# Reading the interface between a minibinder and a saposin domain

The surface this binder covers is mostly helical: a hydrophobic patch of isoleucine, valine and leucine, bordered by acidic side chains, with a lysine and an arginine toward one end. It belongs to a saposin B-type domain-containing protein from Diabrotica.

Target sequence: MGLTVFAKRTTEPEPTDEPEPEPEFDCDNCIIFTTVFKDLVEDGIPLDEIERKADTLCAVLPDYSIEYCEHNLLPKVDIIYDQLQDHTPEEVCENLELC

The 91-residue minibinder meets it with two helices and their connecting loop.

Starting sequence: HNLKRKIFRKIVRMLLRILRRKFYRLIRSYIKKFIPIVRGLFHLDDEGELSEAEARRHRALMKQLRKDKNNFQRQYMAIMNEMAALRRLLQ

The predicted pose of the binder on its target:
Amino acid sequence: MGLTVFAKRTTEPEPTDEPEPEPEFDCDNCIIFTTVFKDLVEDGIPLDEIERKADTLCAVLPDYSIEYCEHNLLPKVDIIYDQLQDHTPEEVCENLELC
Amino acid sequence: HNLKRKIFRKIVRMLLRILRRKFYRLIRSYIKKFIPIVRGLFHLDDEGELSEAEARRHRALMKQLRKDKNNFQRQYMAIMNEMAALRRLLQ
């Protein structure tokens, strides 16, 4: 199950009656993030520079996804960098279980 | 009447596929706009203090990113809302 939770009020333990916001982060947002990231890698920007400026990568995402990105993707920038050497953005997002 | 419902559901599923393709095209279009902006920011966004000219360029790039992102978010949410409405018709 991804970050998206809709409609049914019975799971365990589950949210009950809150209006569920749109997903904070989903496959499509991951594709945007990793595709922009891969462009930087192909441009030859080294990992340490990407790590220092990684909040810029999150800034391309919809506003509701930025907090997730900063807390869950930025700590994994080194892993994502390594995977992007020989994987497509789609494959990376599948490996992150976001697609 | 059972046939009419089957045809209706098939049309709704076809519309969902069309919306998903439109959504992917939207994402690709905005990635093309984001890439040069992010490259520009990476060349300016250092640890040190930016010069006045660099600071102006940084603000301009962030303003463009905000504009393009707002347009993307609006269109993205419109497509998502349409898809959600169509999915409700299939339940």

Every structure and binding outcome here is computed, and none is measured. Each mutant is built from the working design, the best so far, and compared with it. Residues belong to the binder unless marked as the target's.

## Aspartate at 69

Would aspartate in place of Lys69 make a stronger or a weaker candidate? Far weaker, the prediction says. From the second helix, lysine forms a salt bridge with target Asp63 and hydrogen bonds to the target backbone at Ala59 and Leu61. The mutant cannot be placed reliably, so repulsion from target Asp63 is only an inference. We keep lysine.

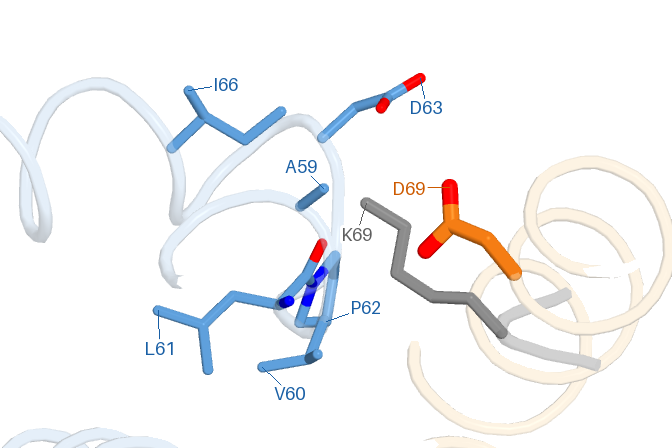
Aspartate (orange) in place of Lys69 (gray), with target residues in blue, including Ala59, Leu61 and Asp63. In every panel, a dashed line is a polar contact in that particular model; a bond that most other predictions lack is treated as absent in the text.

## Tryptophan at 46

Does tryptophan in place of Asp46 give a better binder? No, they are predicted to be on par. Either loop residue rests against target Lys53, and removing the negative charge near target Glu49 brings no evident benefit. Aspartate stays.

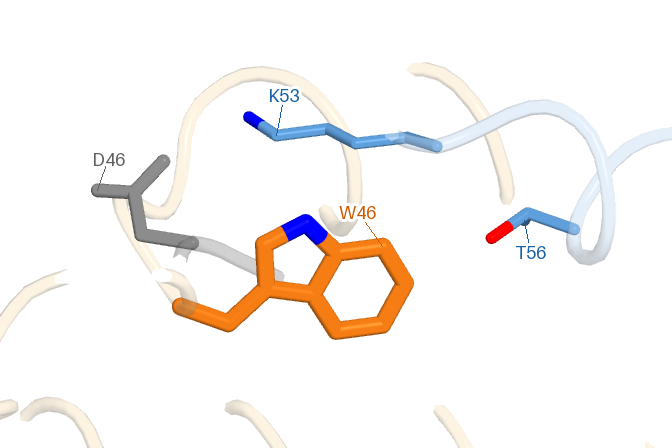
Tryptophan in place of Asp46, with target Lys53 and Thr56.

## Proline at 45, arginine at 69

Suppose we introduce proline in place of Asp45 and arginine in place of Lys69: what happens? Predicted binding increases, and this becomes the working design.

Proline gives up a backbone hydrogen bond to target Lys53 and only grazes it. Arginine lies against target Val60 and Leu61 without lysine's polar contacts. The binder also shifts, and Arg66 loses its salt bridge to target Asp63. These contacts do not readily explain the gain, and neither edit can claim it alone.

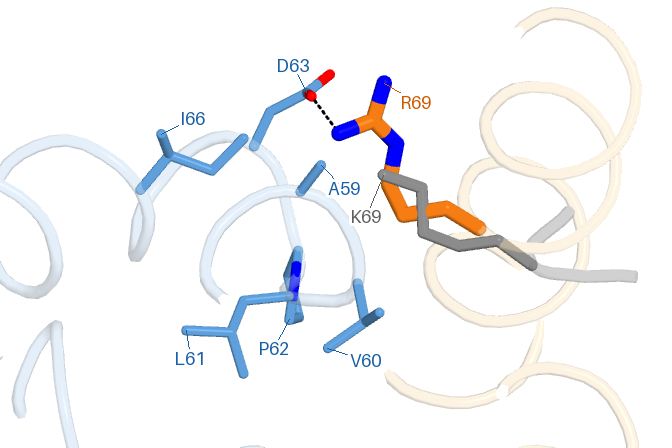
Arginine in place of Lys69, with target Val60, Leu61 and Asp63.

## Methionine at 35, lysine at 76

What if we go with methionine in place of Ile35 and lysine in place of Tyr76? Modelled binding gets far weaker, so neither is kept. Methionine, in the first helix, still meets target Asp39 and adds target Val36. Lysine trades tyrosine's hydrogen bond to target Asp26 for a salt bridge with target Asp63. Meanwhile Gln73 loses its hydrogen bond to that residue's backbone, and Met77 leaves target Tyr64. The second helix may be unsettled, though either edit could be responsible.

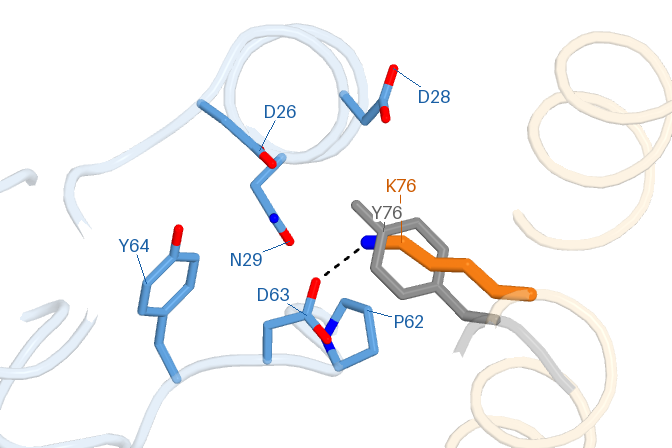
Lysine in place of Tyr76, with target Asp26, Asp63 and Tyr64.

## Lysine at 23

Is the mutant with lysine in place of Phe23 a stronger binder? Yes, it is predicted stronger, and we carry it forward. Phenylalanine, in the first helix, only brushes target Asp28, whereas lysine forms salt bridges with target Glu24 and Asp28. Arg20 also pairs with target Glu24, and Tyr76 moves its hydrogen bond from target Asp26 to Asp28. A positive charge plausibly suits this acidic edge better than an aromatic ring.

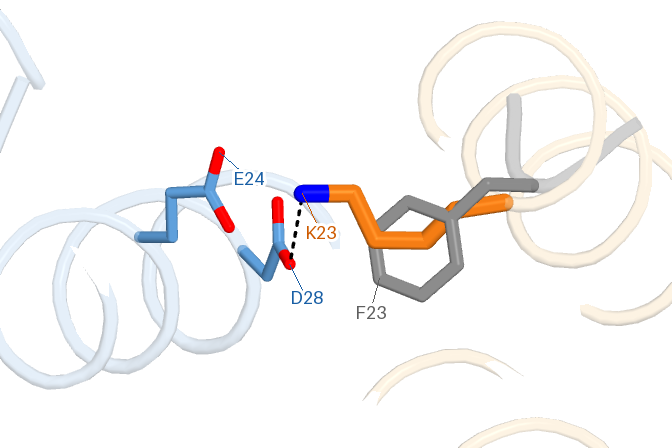
Lysine in place of Phe23, with target Glu24 and Asp28.

## Phenylalanine at 27, tyrosine at 65

Would phenylalanine in place of Ile27, with tyrosine in place of Leu65, strengthen or weaken binding? The prediction is far weaker, and both are dropped. Position 27 still meets target Asp28 and Ile32, and tyrosine adds a hydrogen bond to the backbone of target Ala59, which leucine simply touches. But Arg69 loses its packing against target Leu61 and Pro62, and Asp46 its salt bridge to target Lys53. Perhaps one or both bulky rings disturb the fit.

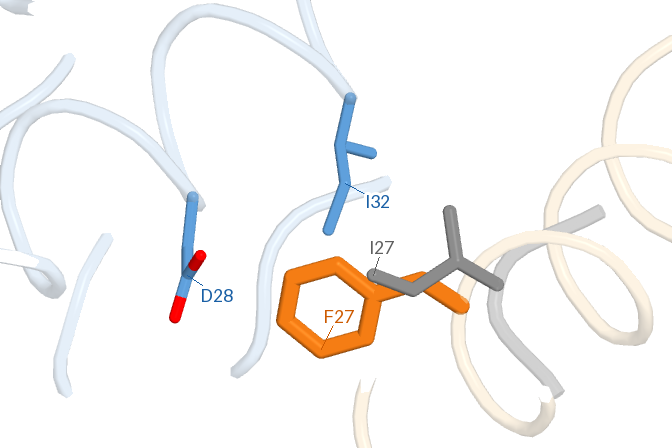
Phenylalanine in place of Ile27, with target Asp28 and Ile32.

## Glutamate at 24, asparagine at 87

Do glutamate in place of Tyr24 and asparagine in place of Arg87 make a better binder? Yes, by prediction, and both enter the working design.

Tyrosine skims target Asp28 and arginine pairs with target Glu24, while neither replacement has a lasting contact. Arg20 and Lys23 also let go of target Glu24, as Tyr76 regains target Asp26 and Met77 meets target Pro23. The cause is unclear, but notice that a design can lose salt bridges and still rank higher.

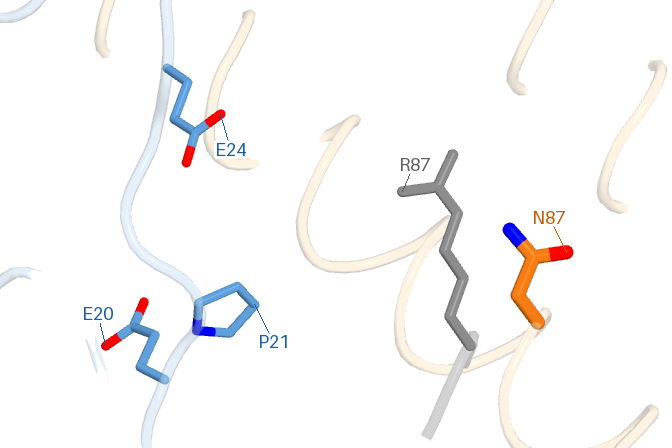
Asparagine in place of Arg87, with target Glu20, Pro21 and Glu24.

## Methionine at 44

Say we put methionine in place of Leu44: what does binding do? It is expected to stay put. This loop position bonds to target Lys53 through its backbone, which methionine supplies too. Leucine remains.

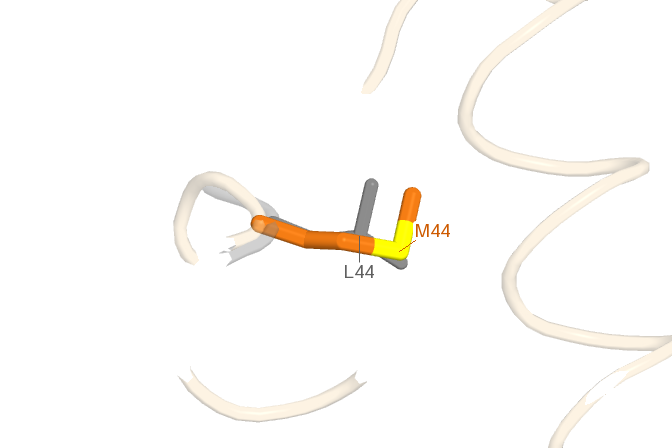
Methionine in place of Leu44, with no target residue close enough to draw.

## Glutamate at 39, threonine at 81

What happens with glutamate in place of Arg39 and threonine in place of Asn81? Computed binding weakens, so we keep neither. Arginine, in the first helix, forms a salt bridge with target Asp39; glutamate instead brings negative charge beside target Asp39 and Asp43. Position 81 loses only a glancing contact with target Glu20. Repulsion is the likelier cause, although the edits are not separated.

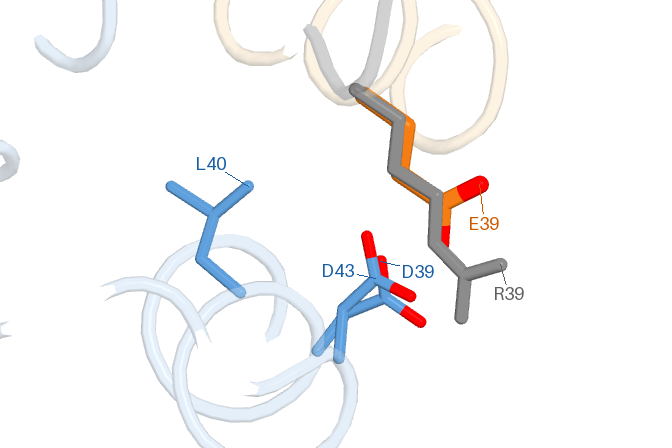
Glutamate in place of Arg39, with target Asp39, Leu40 and Asp43.

## Valine at 44, aspartate at 70

Is the binder stronger with valine in place of Leu44 and aspartate in place of Asn70? No, it is predicted weaker, and the working design stands. Valine preserves the backbone bond to target Lys53. Asparagine hardly reaches target Asp63, but aspartate sets a like charge near it, and Asp46, Tyr76 and Met77 lose contacts. Repulsion could explain this, as could a loop constrained by valine's branching near the backbone.

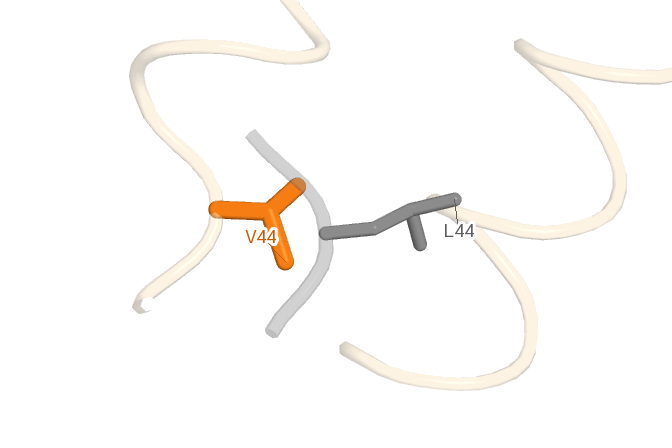
Valine in place of Leu44, with no target residue within drawing range.

## Lysine at 15, alanine at 40

Would lysine in place of Leu15 and alanine in place of Gly40 give a stronger or weaker candidate? Neither; the predictions look equivalent. These first-helix positions make no persistent target contact before or after, and we leave them as they are.

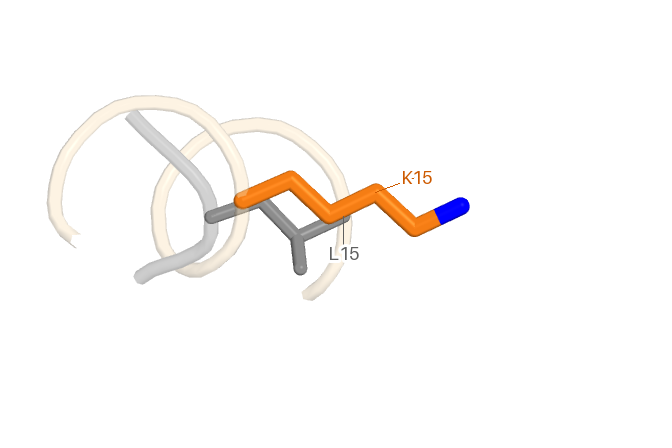
Lysine in place of Leu15, with no target residue near enough to show.

## Lysine at 15, aspartate at 24

Is lysine in place of Leu15, now with aspartate in place of Glu24, better than the working design? No, they are modelled as on par. Position 15 remains out of contact. Unlike glutamate, aspartate comes close to target Asp28, apparently at little cost, so like charges are not always damaging. Neither edit is kept.

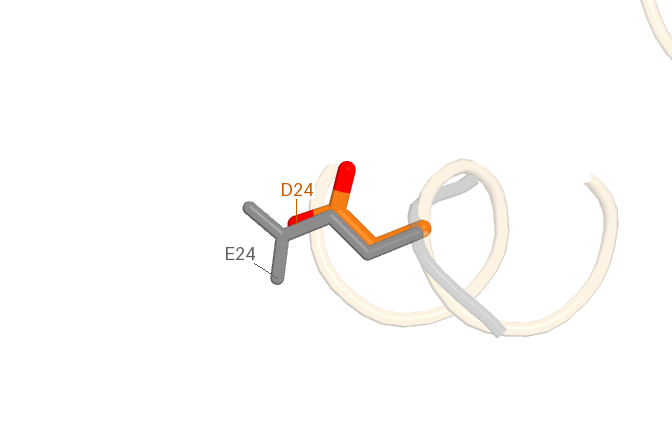
Aspartate in place of the binder's Glu24, with no target residue drawn.

## Valine at 34, asparagine at 77

Suppose we use valine in place of Phe34 and asparagine in place of Met77: what follows? Predicted binding holds level, and the working design is unchanged. Phenylalanine covers target Ile32 and Val60; valine scarcely reaches the patch, but Tyr30 takes up those contacts, perhaps compensating. Asparagine loses methionine's contact with target Pro23 while staying against target Tyr64 and adding a hydrogen bond to it.

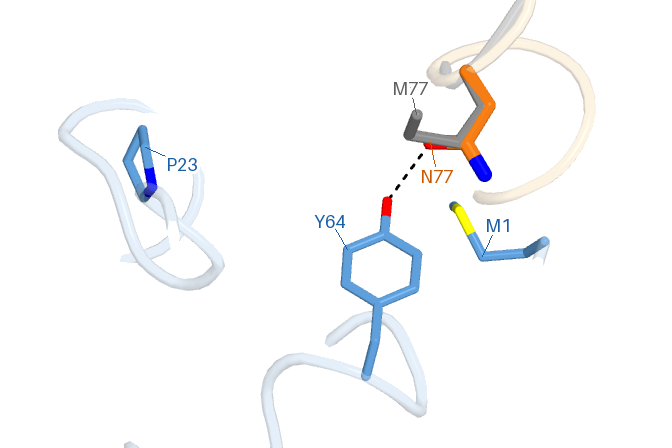
Asparagine in place of Met77, with target Pro23 and Tyr64.

## Histidine at 23, leucine at 77

What becomes of binding with histidine in place of Lys23 and leucine in place of Met77? It is predicted to weaken, and both are set aside. The salt bridge to target Asp28 gives way to a hydrogen bond, while leucine keeps target Tyr64 and exchanges target Pro23 for Phe25. Histidine is mostly neutral, so lost charge is a plausible cause, though leucine may contribute.

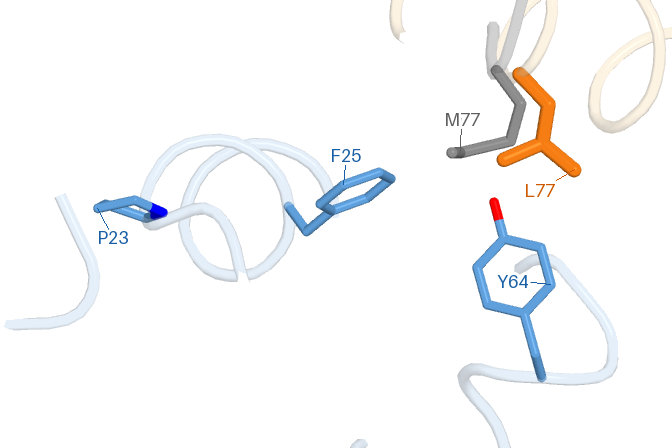
Leucine in place of Met77, with target Pro23, Phe25 and Tyr64.

## Leucine at 34, methionine at 42

Is the mutant with leucine in place of Phe34 and methionine in place of Phe42 stronger? No, it is computed to be equivalent. Leucine keeps target Val60 and swaps target Ile32 for Val36, with Tyr30 again stepping in. Methionine loses target Glu49 and Ile50 but holds target Leu40, Ile45, Lys53 and Thr56. Nonaromatic hydrophobic side chains seem adequate here, though both phenylalanines stay.

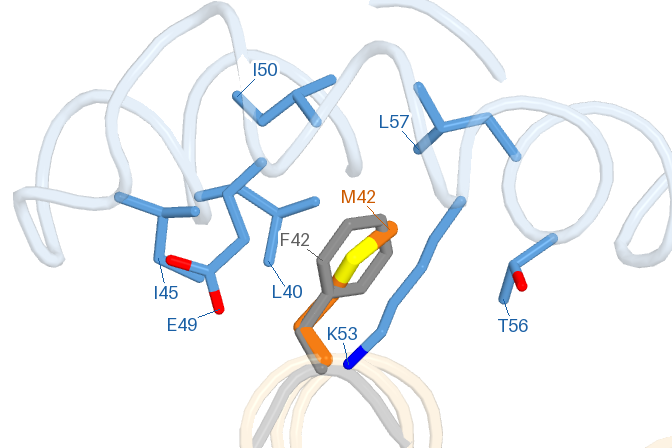
Methionine in place of Phe42, with target Leu40, Ile45, Lys53 and Thr56.

## Glutamine at 65, histidine at 88

Would glutamine in place of Leu65 and histidine in place of Arg88 make a stronger or weaker candidate? Far weaker, as modelled, so neither is adopted. Glutamine replaces leucine's packing against target Ala59 with a hydrogen bond to its backbone. Phe34 loses target Ile32, and Arg69 loses target Val60. Position 88 has no stable contact either way, which points toward 65 without proving it.

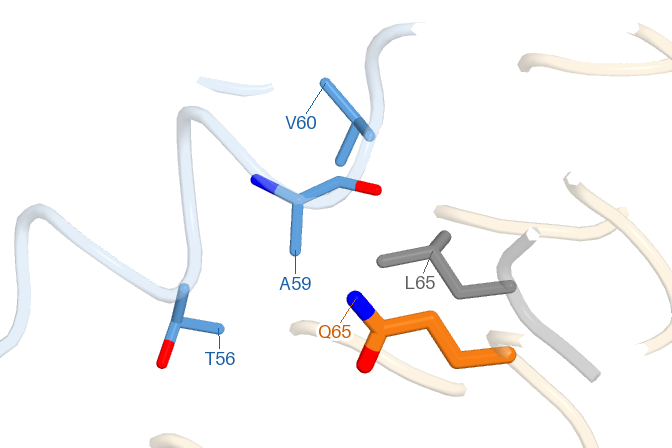
Glutamine in place of Leu65, with target Thr56, Ala59 and Val60.

## What this target asks of a binder

The best design overall is the seventh mutant, carrying Lys23, Glu24, Pro45, Arg69 and Asn87. It is predicted to bind far better than the start, with a confidently modelled interface.

Final sequence: HNLKRKIFRKIVRMLLRILRRKKERLIRSYIKKFIPIVRGLFHLPDEGELSEAEARRHRALMKQLRKDRNNFQRQYMAIMNEMAALNRLLQ

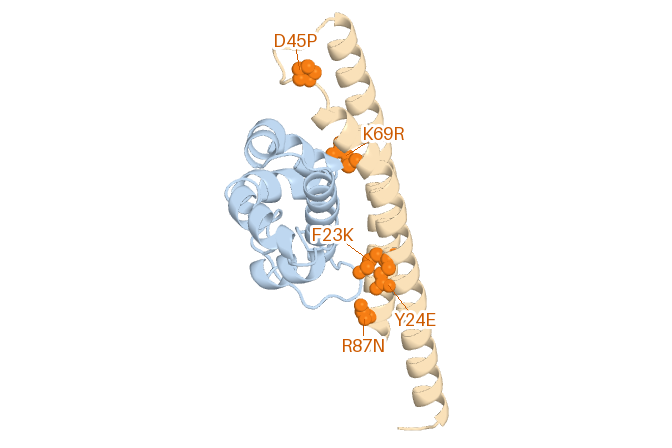
The final complex, with the target pale blue, the binder pale orange and side chains that differ from the start as orange spheres.

The predictions favor a hydrophobic centre. Ile27, Ile31, Phe34, Val38 and Phe42 cover target Ile32, Val36, Leu40 and Val60, while Leu65 and Phe72 meet target Ala59 and Pro62. Smaller hydrophobic side chains appear acceptable at 34 and 42.

Around that centre they favor positive charge facing acids: Lys23 at target Asp28, Arg39 at target Asp39, and Arg69, which in the final model pairs with target Asp63. Tyr76 adds hydrogen bonds to target Asp26 and Asp28, and the loop holds target Lys53 partly through its backbone.

They argue against aspartate at 69. Less certainly, because these edits come in pairs, they also argue against acids at 39 or 70, a large ring at 27, and giving up Lys23, Leu65 or Tyr76, even in exchange for a new polar contact.